The target is an N-6 DNA methylase from Pseudomonadota.

Target sequence: MTPQVTPLANKALALIEQARYRMGTSAFVEAFIDQWAYLQTGLYPAANTIPDELQPVAIELSHVLSAAMKQDPTSDVLGYVLSMSGFHKKGTNYFPTPPEVGRLLSQLVGAAPAAELYEPCCGSGINAIQWMENLLETQGTEAVGHASIYLEDIDRLMVKCCMLQLFHYFEARNVSPKMLSIVGIDTLSRRPTGIGYYAQQRTATSVAA

Starting minibinder: MKYTKEEIEEVKKEFLEKNKDKPVFVQLDGGLAFGNPKEVLESLSDEEAERFVDAYLEAKKKEEKGWKI

Backbone model:
């Protein structure tokens, strides 16, 4: 539930609604996420153009959504906005790891520093965020700093949404995992869809070859 | 080299001031590097530092258009 982000989430929805008659809310959100993910990472230039008249709307939407995710980084603001904009991500045959199972896994590893998460069909990344939040609450920042996180989704839009929301979570909590992989792949067939975000923690003693 | 060492260091200094006290993500070949901004920037090879400057200047142009980066 997201009651604490209602004003910013409603503003985001109102901005998206302004695109309805020019291109449709779903097409606008897809183009917006494509462009925003590209601006954040320099990867995968957007395939669809946002018309000039909607550029101010997209620009404001990026600020509103970023503020919403920073204000409440664990409530799945982006997932909520997507669902309200006509994106019905089917629940897949792959359920995200429930937070209780993630906690059990970290308890089975003990105080060991190398927690790992694998989540097929990650969607907006909310389950990974909840897993990390539990790890942070129970074992602290250093434990998150040693975690390796491997996420997959067949939907290229979901992969980009997951990346955007996770990076806002990392900033809001001032944490970074040891490794993060978010890849577009059909989990059953293992056929890649052609995008992926890979991040590795670096320290001053790290040297690229 | 596309940039002088002085230009690279100026961009690094600007980046550190914008991002002090928070984790950062830096474009590299094959992925992103993240962590403490000073540590990440100190870990970059010369080739990676030029790619970082390219990415930073491109992002700066987009920020000048008003997008939240």
């Amino acid at each position: 539930m997201t009651p604490q982000v209602t004003p910013l989430a409603n503003k985001a929805l109102a901005l998206i609604e302004q695109a309805r008659y020019r291109m449709g809310t779903s097409a606008f959100v897809e183009a917006f996420i494509d462009q925003w993910a590209y601006l954040q990472t320099g990867l995968y230039p957007a395939a669809n153009t946002i018309p000039d008249e909607l550029q101010p709307v997209a620009i404001e939407l990026s600020h509103v959504l970023s503020a919403a995710m920073k204000q409440d980084p664990t409530s799945d603001v982006l997932g909520y906005v997507l669902s309200m904009s006509g994106f019905h991500k089917k629940g897949t045959n792959y359920f995200p790891t429930p937070p209780e199972v993630g906690r059990l896994l970290s308890q089975l590893v003990g105080a060991a520093p190398a927690a790992e998460l694998y989540e097929p069909c990650c969607g907006s990344g909310i389950n990974a965020i909840q897993w990390m939040e539990n790890l942070l609450e129970t074992q602290g920042t250093e434990a998150v700093g040693h975690a390796s996180i491997y996420l997959e989704d067949i939907d290229r839009l979901m992969v980009k949404c997951c990346m955007l929301q996770l990076f806002h979570y990392f900033e809001a909590r001032n944490v970074s995992p040891k490794m993060l992989s978010i890849v577009g792949i059909d989990t059953l067939s293992r056929r890649p869809t052609g995008i992926g975000y890979y991040a590795q923690q670096r320290t001053a003693t790290s040297v690229a070859a | 080299m596309k940039y002088t060492k002085e230009e690279i260091e100026e961009v690094k200094k600007e980046f550190l001031e914008k991002n002090k006290d928070k984790p950062v993500f830096v474009q590299l070949d094959g992925g992103l590097a993240f962590g403490n901004p000073k540590e990440v920037l100190e870990s970059l090879s010369d080739e990676e530092a030029e790619r970082f400057v390219d990415a930073y200047l491109e992002a700066k142009k987009k920020e000048e258009k008003g997008w939240k980066i």

All structures and changes in binding described here are computed predictions, and none has been measured in the lab.

We begin with K to V at position 68 of the binder, which probably leaves it binding the target less tightly. K68 sits in the C-terminal loop, against the target's S62, H63 and S66, and its backbone hydrogen bonds to the target's W36 and S62. Valine keeps all of this, adds a backbone bond to the target's Q40 and removes a positive charge near the target's K70. The contacts therefore do not explain the loss. We keep lysine.

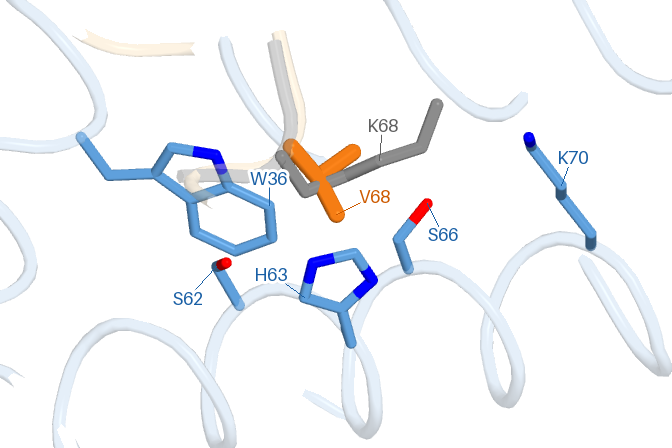
K to V at position 68 beside the target's W36, S62, H63, S66 and K70, with the old side chain gray, the new one orange and target residues blue. Here and below, any dashes link polar atoms that lie close in one sampled model; only those that persist from model to model count as bonds in the text.

Once E to D at position 39 is in the sequence, predicted affinity is about the same. This residue, in the binder's second helix, rests against the target's T203 and hydrogen bonds to the backbone of its A204. Aspartate, one carbon shorter, keeps the first contact and loses the bond, which suggests that the bond contributes little. The starting design remains the best so far.

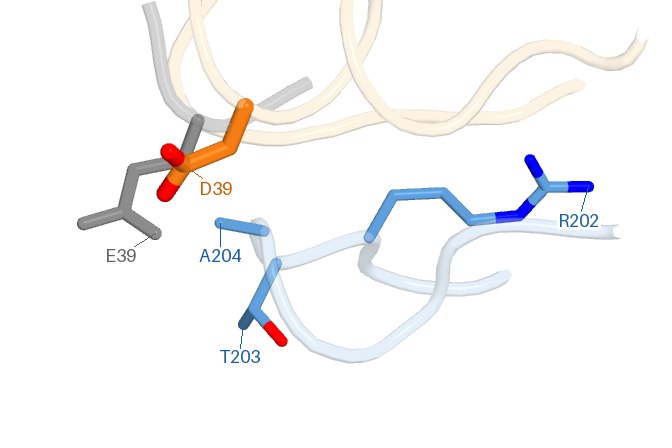
E to D at position 39, with the target's R202, T203 and A204.

In terms of predicted binding, Q to L at position 27 is neither a gain nor a loss. Glutamine, on the binder's first strand, only grazes the target's T41, G42 and L43. Leucine settles against the latter two, and the binder's K62 reaches the target's Y38. Added contact evidently need not improve a design, and the mutation is not kept.

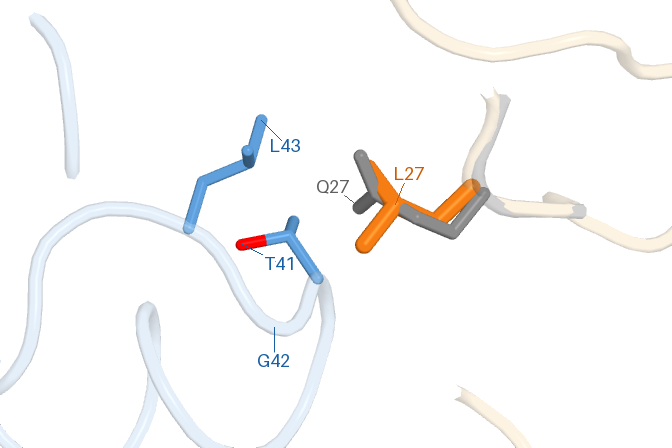
Q to L at position 27, with the target's T41, G42 and L43.

If we introduce E to A at position 48, the model shows roughly steady binding. From the binder's third helix, E48 forms a salt bridge with the target's R202 and touches its A208. Alanine does neither, and the binder's S43 also loses its hydrogen bond to that arginine. New contacts with the target's Y38 and A199 may compensate, or the salt bridge may be worth little, as is common on protein surfaces. E48 stays.

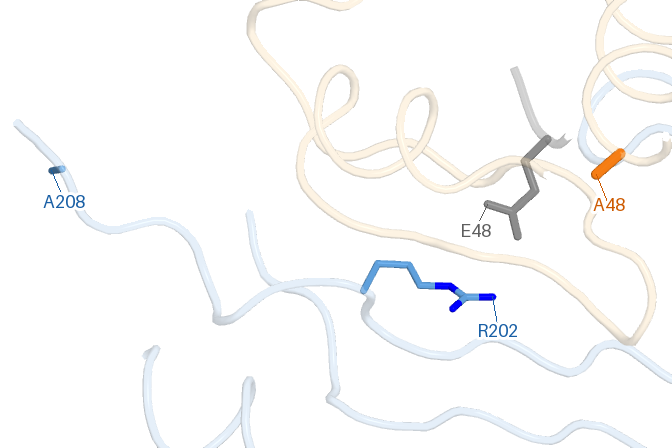
E to A at position 48, with the target's R202 and A208.

Next is S to D at position 45 in the binder: likely on par with the best design so far. This loop serine just brushes the target's A208, and aspartate makes no lasting contact with the target. So peripheral a position can apparently take a charge with little consequence. We retain serine.

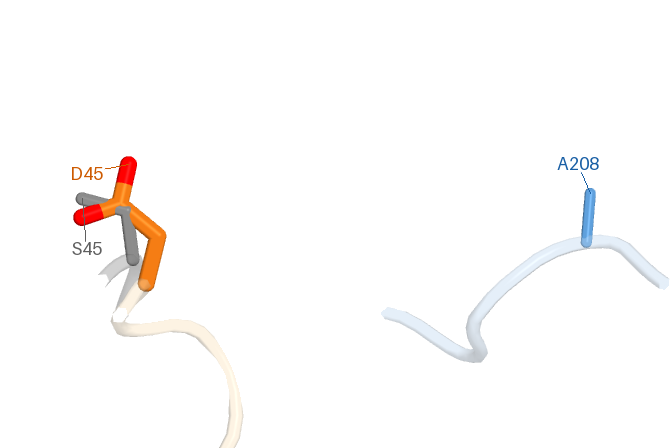
S to D at position 45, near the target's A208.

In the variant with F to L at position 25, the binder's predicted hold on the target is stronger. Both side chains extend from the first strand to F167, on a target helix, so the contacts alone do not explain the gain. Leucine is still hydrophobic but smaller and more flexible, and may fit this surface more comfortably than a rigid ring. This candidate becomes the best design so far.

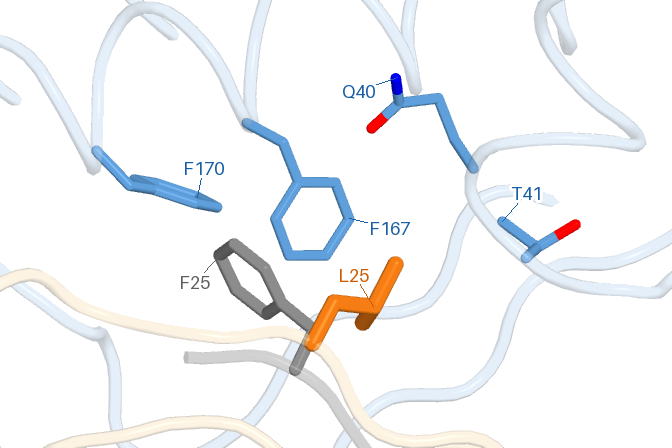
F to L at position 25, with the target's Q40, T41, F167 and F170.

With L25 in place, K to S at position 22 probably leaves the binder binding just as tightly. This loop lysine pairs with the target's E171 in the starting model, but in the best design so far it lies near the target's K70, a like charge. Serine removes that charge and only skims the target's E171 and N174. A lysine with such changeable partners probably adds little, and the mutation is not adopted.

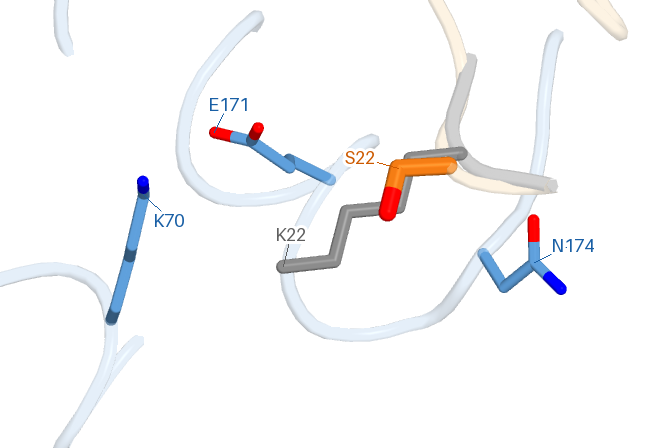
K to S at position 22, with the target's K70, E171 and N174.

Now take L to G at position 32, A to N at 33, K to M at 62 and G to Q at 66. Once these are in the sequence, expected affinity is far lower, and the model cannot place the binder reliably. L32, on the binder's second strand, had covered the target's T41, L43 and A199 while pairing backbone to backbone with its Y198 and Q200. Glycine removes that side chain and tends to destabilize strands. The binder's A33 had been close to the target's R202, its K62 against the target's L39, and its G66 hydrogen bonded to the target's H63. We cannot assign blame to any one mutation, and all are discarded.

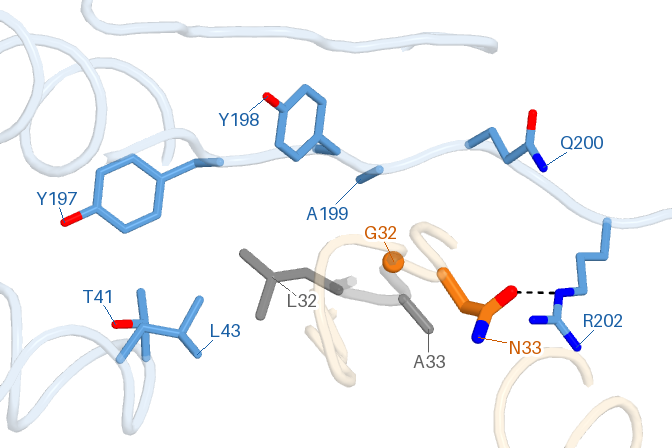
L to G at position 32 and A to N at 33, with the target's T41, L43, Y197 to Q200, and R202.

In terms of predicted binding, L to F at position 28 is a step backward. This loop leucine hardly reaches the target's R202, whereas phenylalanine lies against it, and the binder's K22 regains its salt bridge with the target's E171. Those contacts do not account for a loss, though the ring may be too bulky for the loop. We keep leucine.

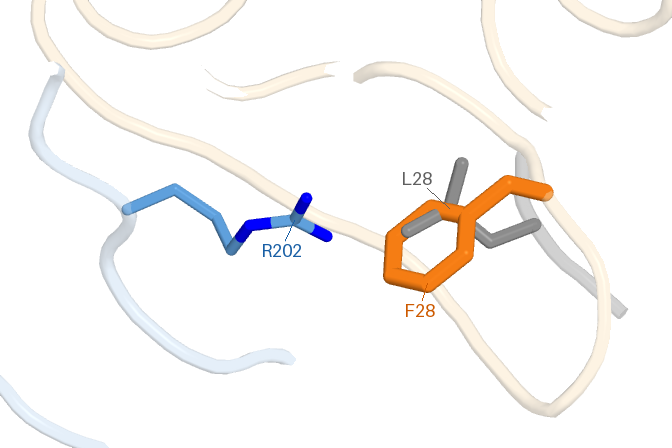
L to F at position 28, beside the target's R202.

If we introduce W to F at position 67, the prediction is looser binding. W67, in the binder's C-terminal loop, occupies a largely hydrophobic pocket formed by the target's F32, Q35, W36, L39, I50, A58, I59 and S62. Phenylalanine keeps most of these contacts but no longer reaches I50, and the binder's K68 loses a backbone bond to the target's Q40. The smaller ring probably underfills the pocket, so tryptophan stays.

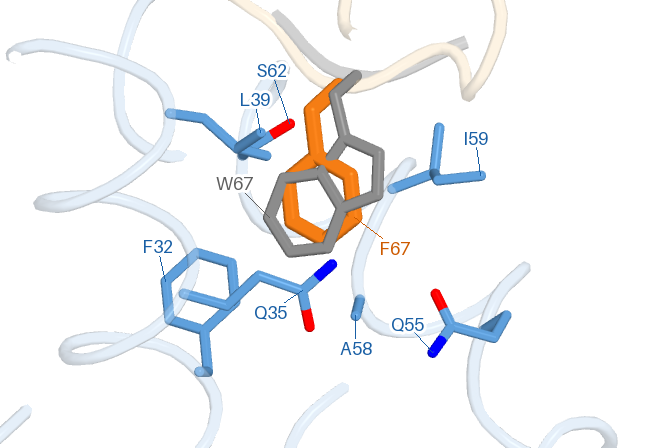
W to F at position 67, with the target's F32, Q35, L39, Q55, A58, I59 and S62.

Consider F to Y at position 34, V to M at 40, S to I at 43 and W to Y at 67 in the binder: likely a poorer binder than the best design so far. Y67 hydrogen bonds to the target's Q35 and Q55 but gives up its F32, W36, L39, I50 and S62. On the second strand, Y34 loses the target's P177, L180, A199 and Q201, along with a backbone bond to its R202. The binder's M40 and I43 still touch that arginine, but isoleucine cannot make serine's side-chain hydrogen bond. Lost hydrophobic packing is a plausible cause, though no mutation is isolated. None is kept.

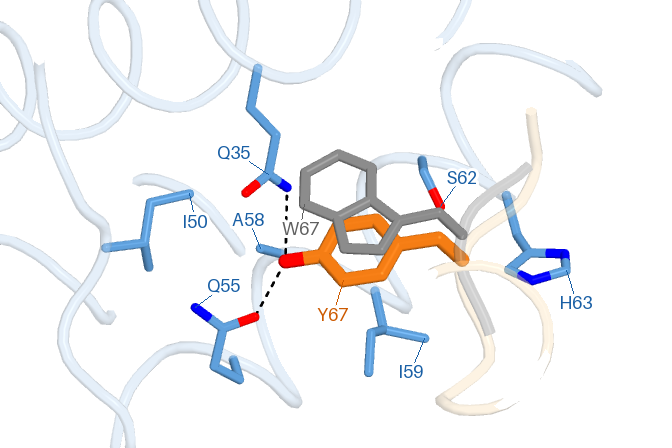
W to Y at position 67, with the target's Q35, I50, Q55, A58, I59, S62 and H63.

In the variant with L to E at position 25, the modelled hold on the target is weaker. Glutamate still touches the target's F167, but sets a charge against a nonpolar ring, and the binder's P23 loses the target's F170 and E171. Since leucine outperforms both phenylalanine and glutamate, we infer that this position suits a hydrophobic side chain of moderate size. L25 stays.

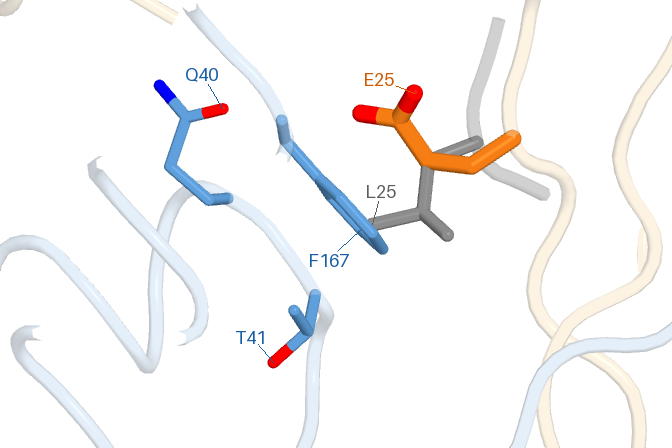
L to E at position 25, with the target's Q40, T41 and F167.

The next candidate combines D to Y at position 21, E to L at 39, R to H at 51 and K to Q at 68, which probably leaves the binder binding less tightly. Position 21 stays at the fringe of the target's N174, and position 51 has no lasting target contact either way. The binder's L39 adds contact with the target's A204, while its Q68 gains a hydrogen bond to the target's H63 and loses a backbone bond to its Q40. These small shifts give no clear explanation. The set is dropped.

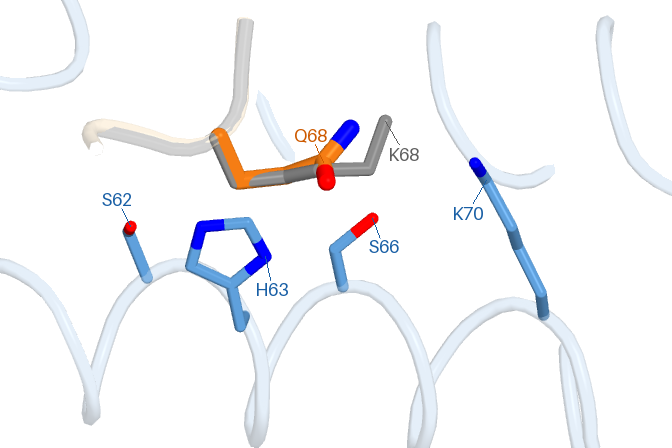
K to Q at position 68, with the target's S62, H63, S66 and K70.

Once D to I at position 21, Q to Y at 27, E to L at 39 and W to T at 67 are in the sequence, predicted affinity is far lower. No trustworthy complex emerges, so we can reason only from the old contacts. Positions 21 and 27 had been marginal, and position 39 had touched the target's T203. Threonine is much too small to fill the tryptophan pocket, which makes it the leading suspect, although this candidate cannot prove it. We keep none of them.

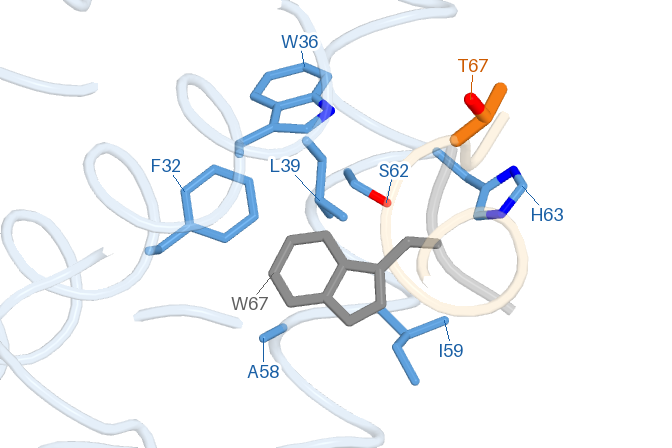
W to T at position 67, laid onto the earlier design's pose, with the target's F32, W36, L39, A58, I59, S62 and H63.

In terms of predicted binding, K to Y at position 62 is a large improvement. From the binder's third helix, lysine touches the target's L39. Tyrosine covers both L39 and Q35, which also line the pocket for the binder's W67, so its ring probably extends that buried patch. Elsewhere, the binder's L25 gains contact with the target's M163. This candidate, carrying L25 and Y62, is now the best design so far.

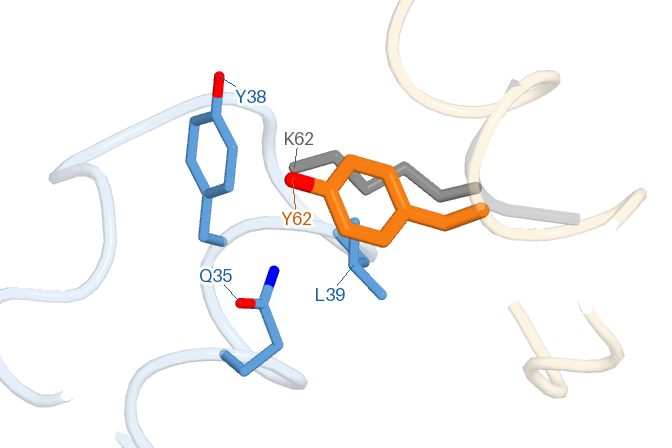
K to Y at position 62, with the target's Q35, Y38 and L39.

If we then introduce L to V at position 28, the model gives tighter binding. Valine nestles against the target's R202, which leucine scarcely met. Phenylalanine also reached that arginine and fared worse, so contact alone cannot be the reason. A compact, branched side chain may let the loop sit more comfortably. V28 joins the best design so far.

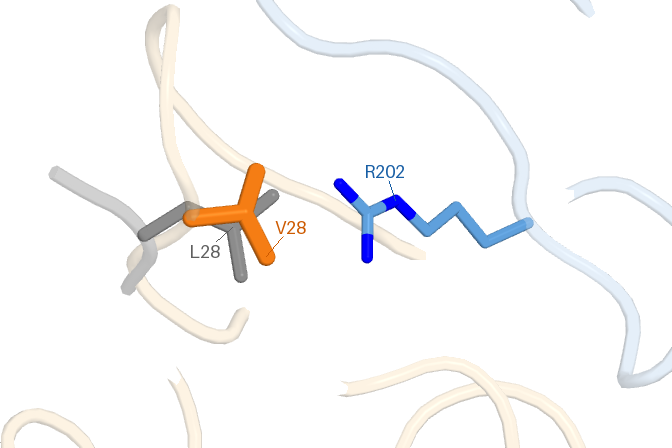
L to V at position 28, beside the target's R202.

Now put K to Y at position 22, L to V at 32, E to Q at 39 and K to L at 68 in the binder: likely a far poorer binder than the best design so far. V32 preserves the strand pairing and touches the target's A199, but loses its T41, L43 and Y197. Y22 cannot form the salt bridge with the target's E171, Q39 loses the bond to the target's A204, and the binder's L68 leaves the target's S66. Positions 22 and 39 tolerated single changes earlier, so suspicion falls more on 32 and 68. All four are rejected.

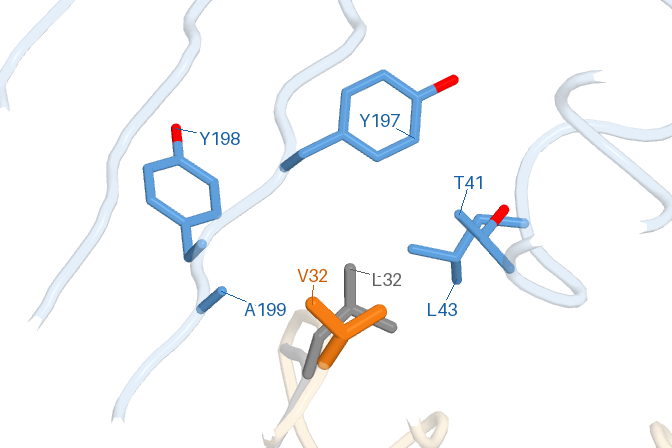
L to V at position 32, with the target's T41, L43, Y197, Y198 and A199.

In the variant with Q to P at position 27, F to I at 34, A to R at 59 and K to M at 65, the predicted hold on the target is stronger. I34 gains the target's F167 and keeps its F170, while giving up its P177, L180 and the backbone bond to its R202. P27 loses glutamine's hydrogen bond to the target's G42. The binder's R59 and M65 make only glancing contacts, but its W67 gains a hydrogen bond to the target's Q55, and its I69 reaches the target's Q40. With contacts both gained and lost, no single mutation earns the credit. All four are carried forward.

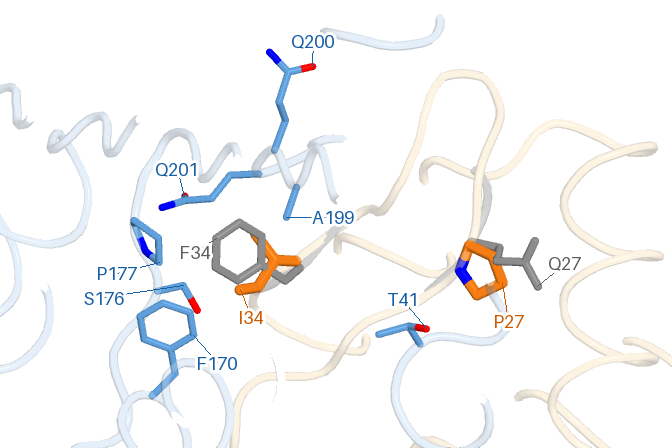
F to I at position 34 and Q to P at 27, with the target's T41, F170, S176, P177, A199, Q200 and Q201.

That candidate is the best overall. It carries L25, P27, V28, I34, R59, Y62 and M65, has a confidently modelled interface, and is predicted to bind far better than the starting design.

Final sequence: MKYTKEEIEEVKKEFLEKNKDKPVLVPVDGGLAIGNPKEVLESLSDEEAERFVDAYLERKKYEEMGWKI

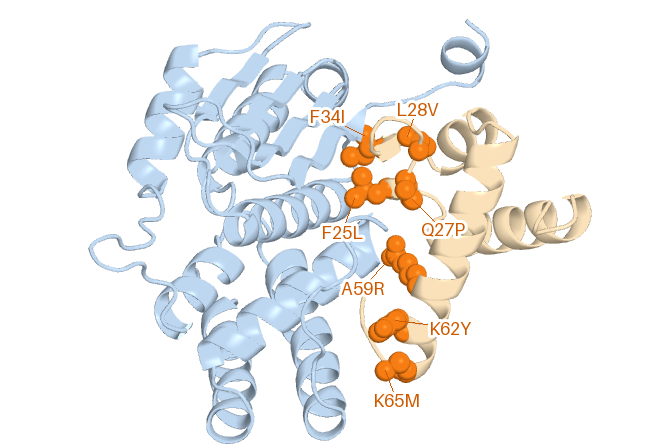
The whole final complex, with the target pale blue, the binder pale orange and side chains that differ from the start as orange spheres.

For this target, the predictions favor a binder anchored in two regions. One is the helical pocket around the target's F32, Q35, W36, L39 and I59, best filled by tryptophan at binder position 67, with tyrosine at 62 covering its edge. Lysine is preferred at 68, although the contacts do not tell us why. The other is the target's strand from Y197 to Q200, which pairs with the binder's second strand. Here the better designs have leucine at 32 and a nonpolar residue at 34, though both positions were changed only alongside others.

Nearby, the predictions favor modest hydrophobic side chains: leucine at binder position 25 against the target's F167 and M163, and valine at 28 against the target's R202. They argue against a smaller residue at 67, phenylalanine at 25 or 28, a negative charge at 25 and, less certainly, a shorter side chain at 32. The polar binder positions 22, 39, 45 and 48 each tolerate the single change tried, so the fit of the hydrophobic side chains appears to matter more than the salt bridges and hydrogen bonds at the rim.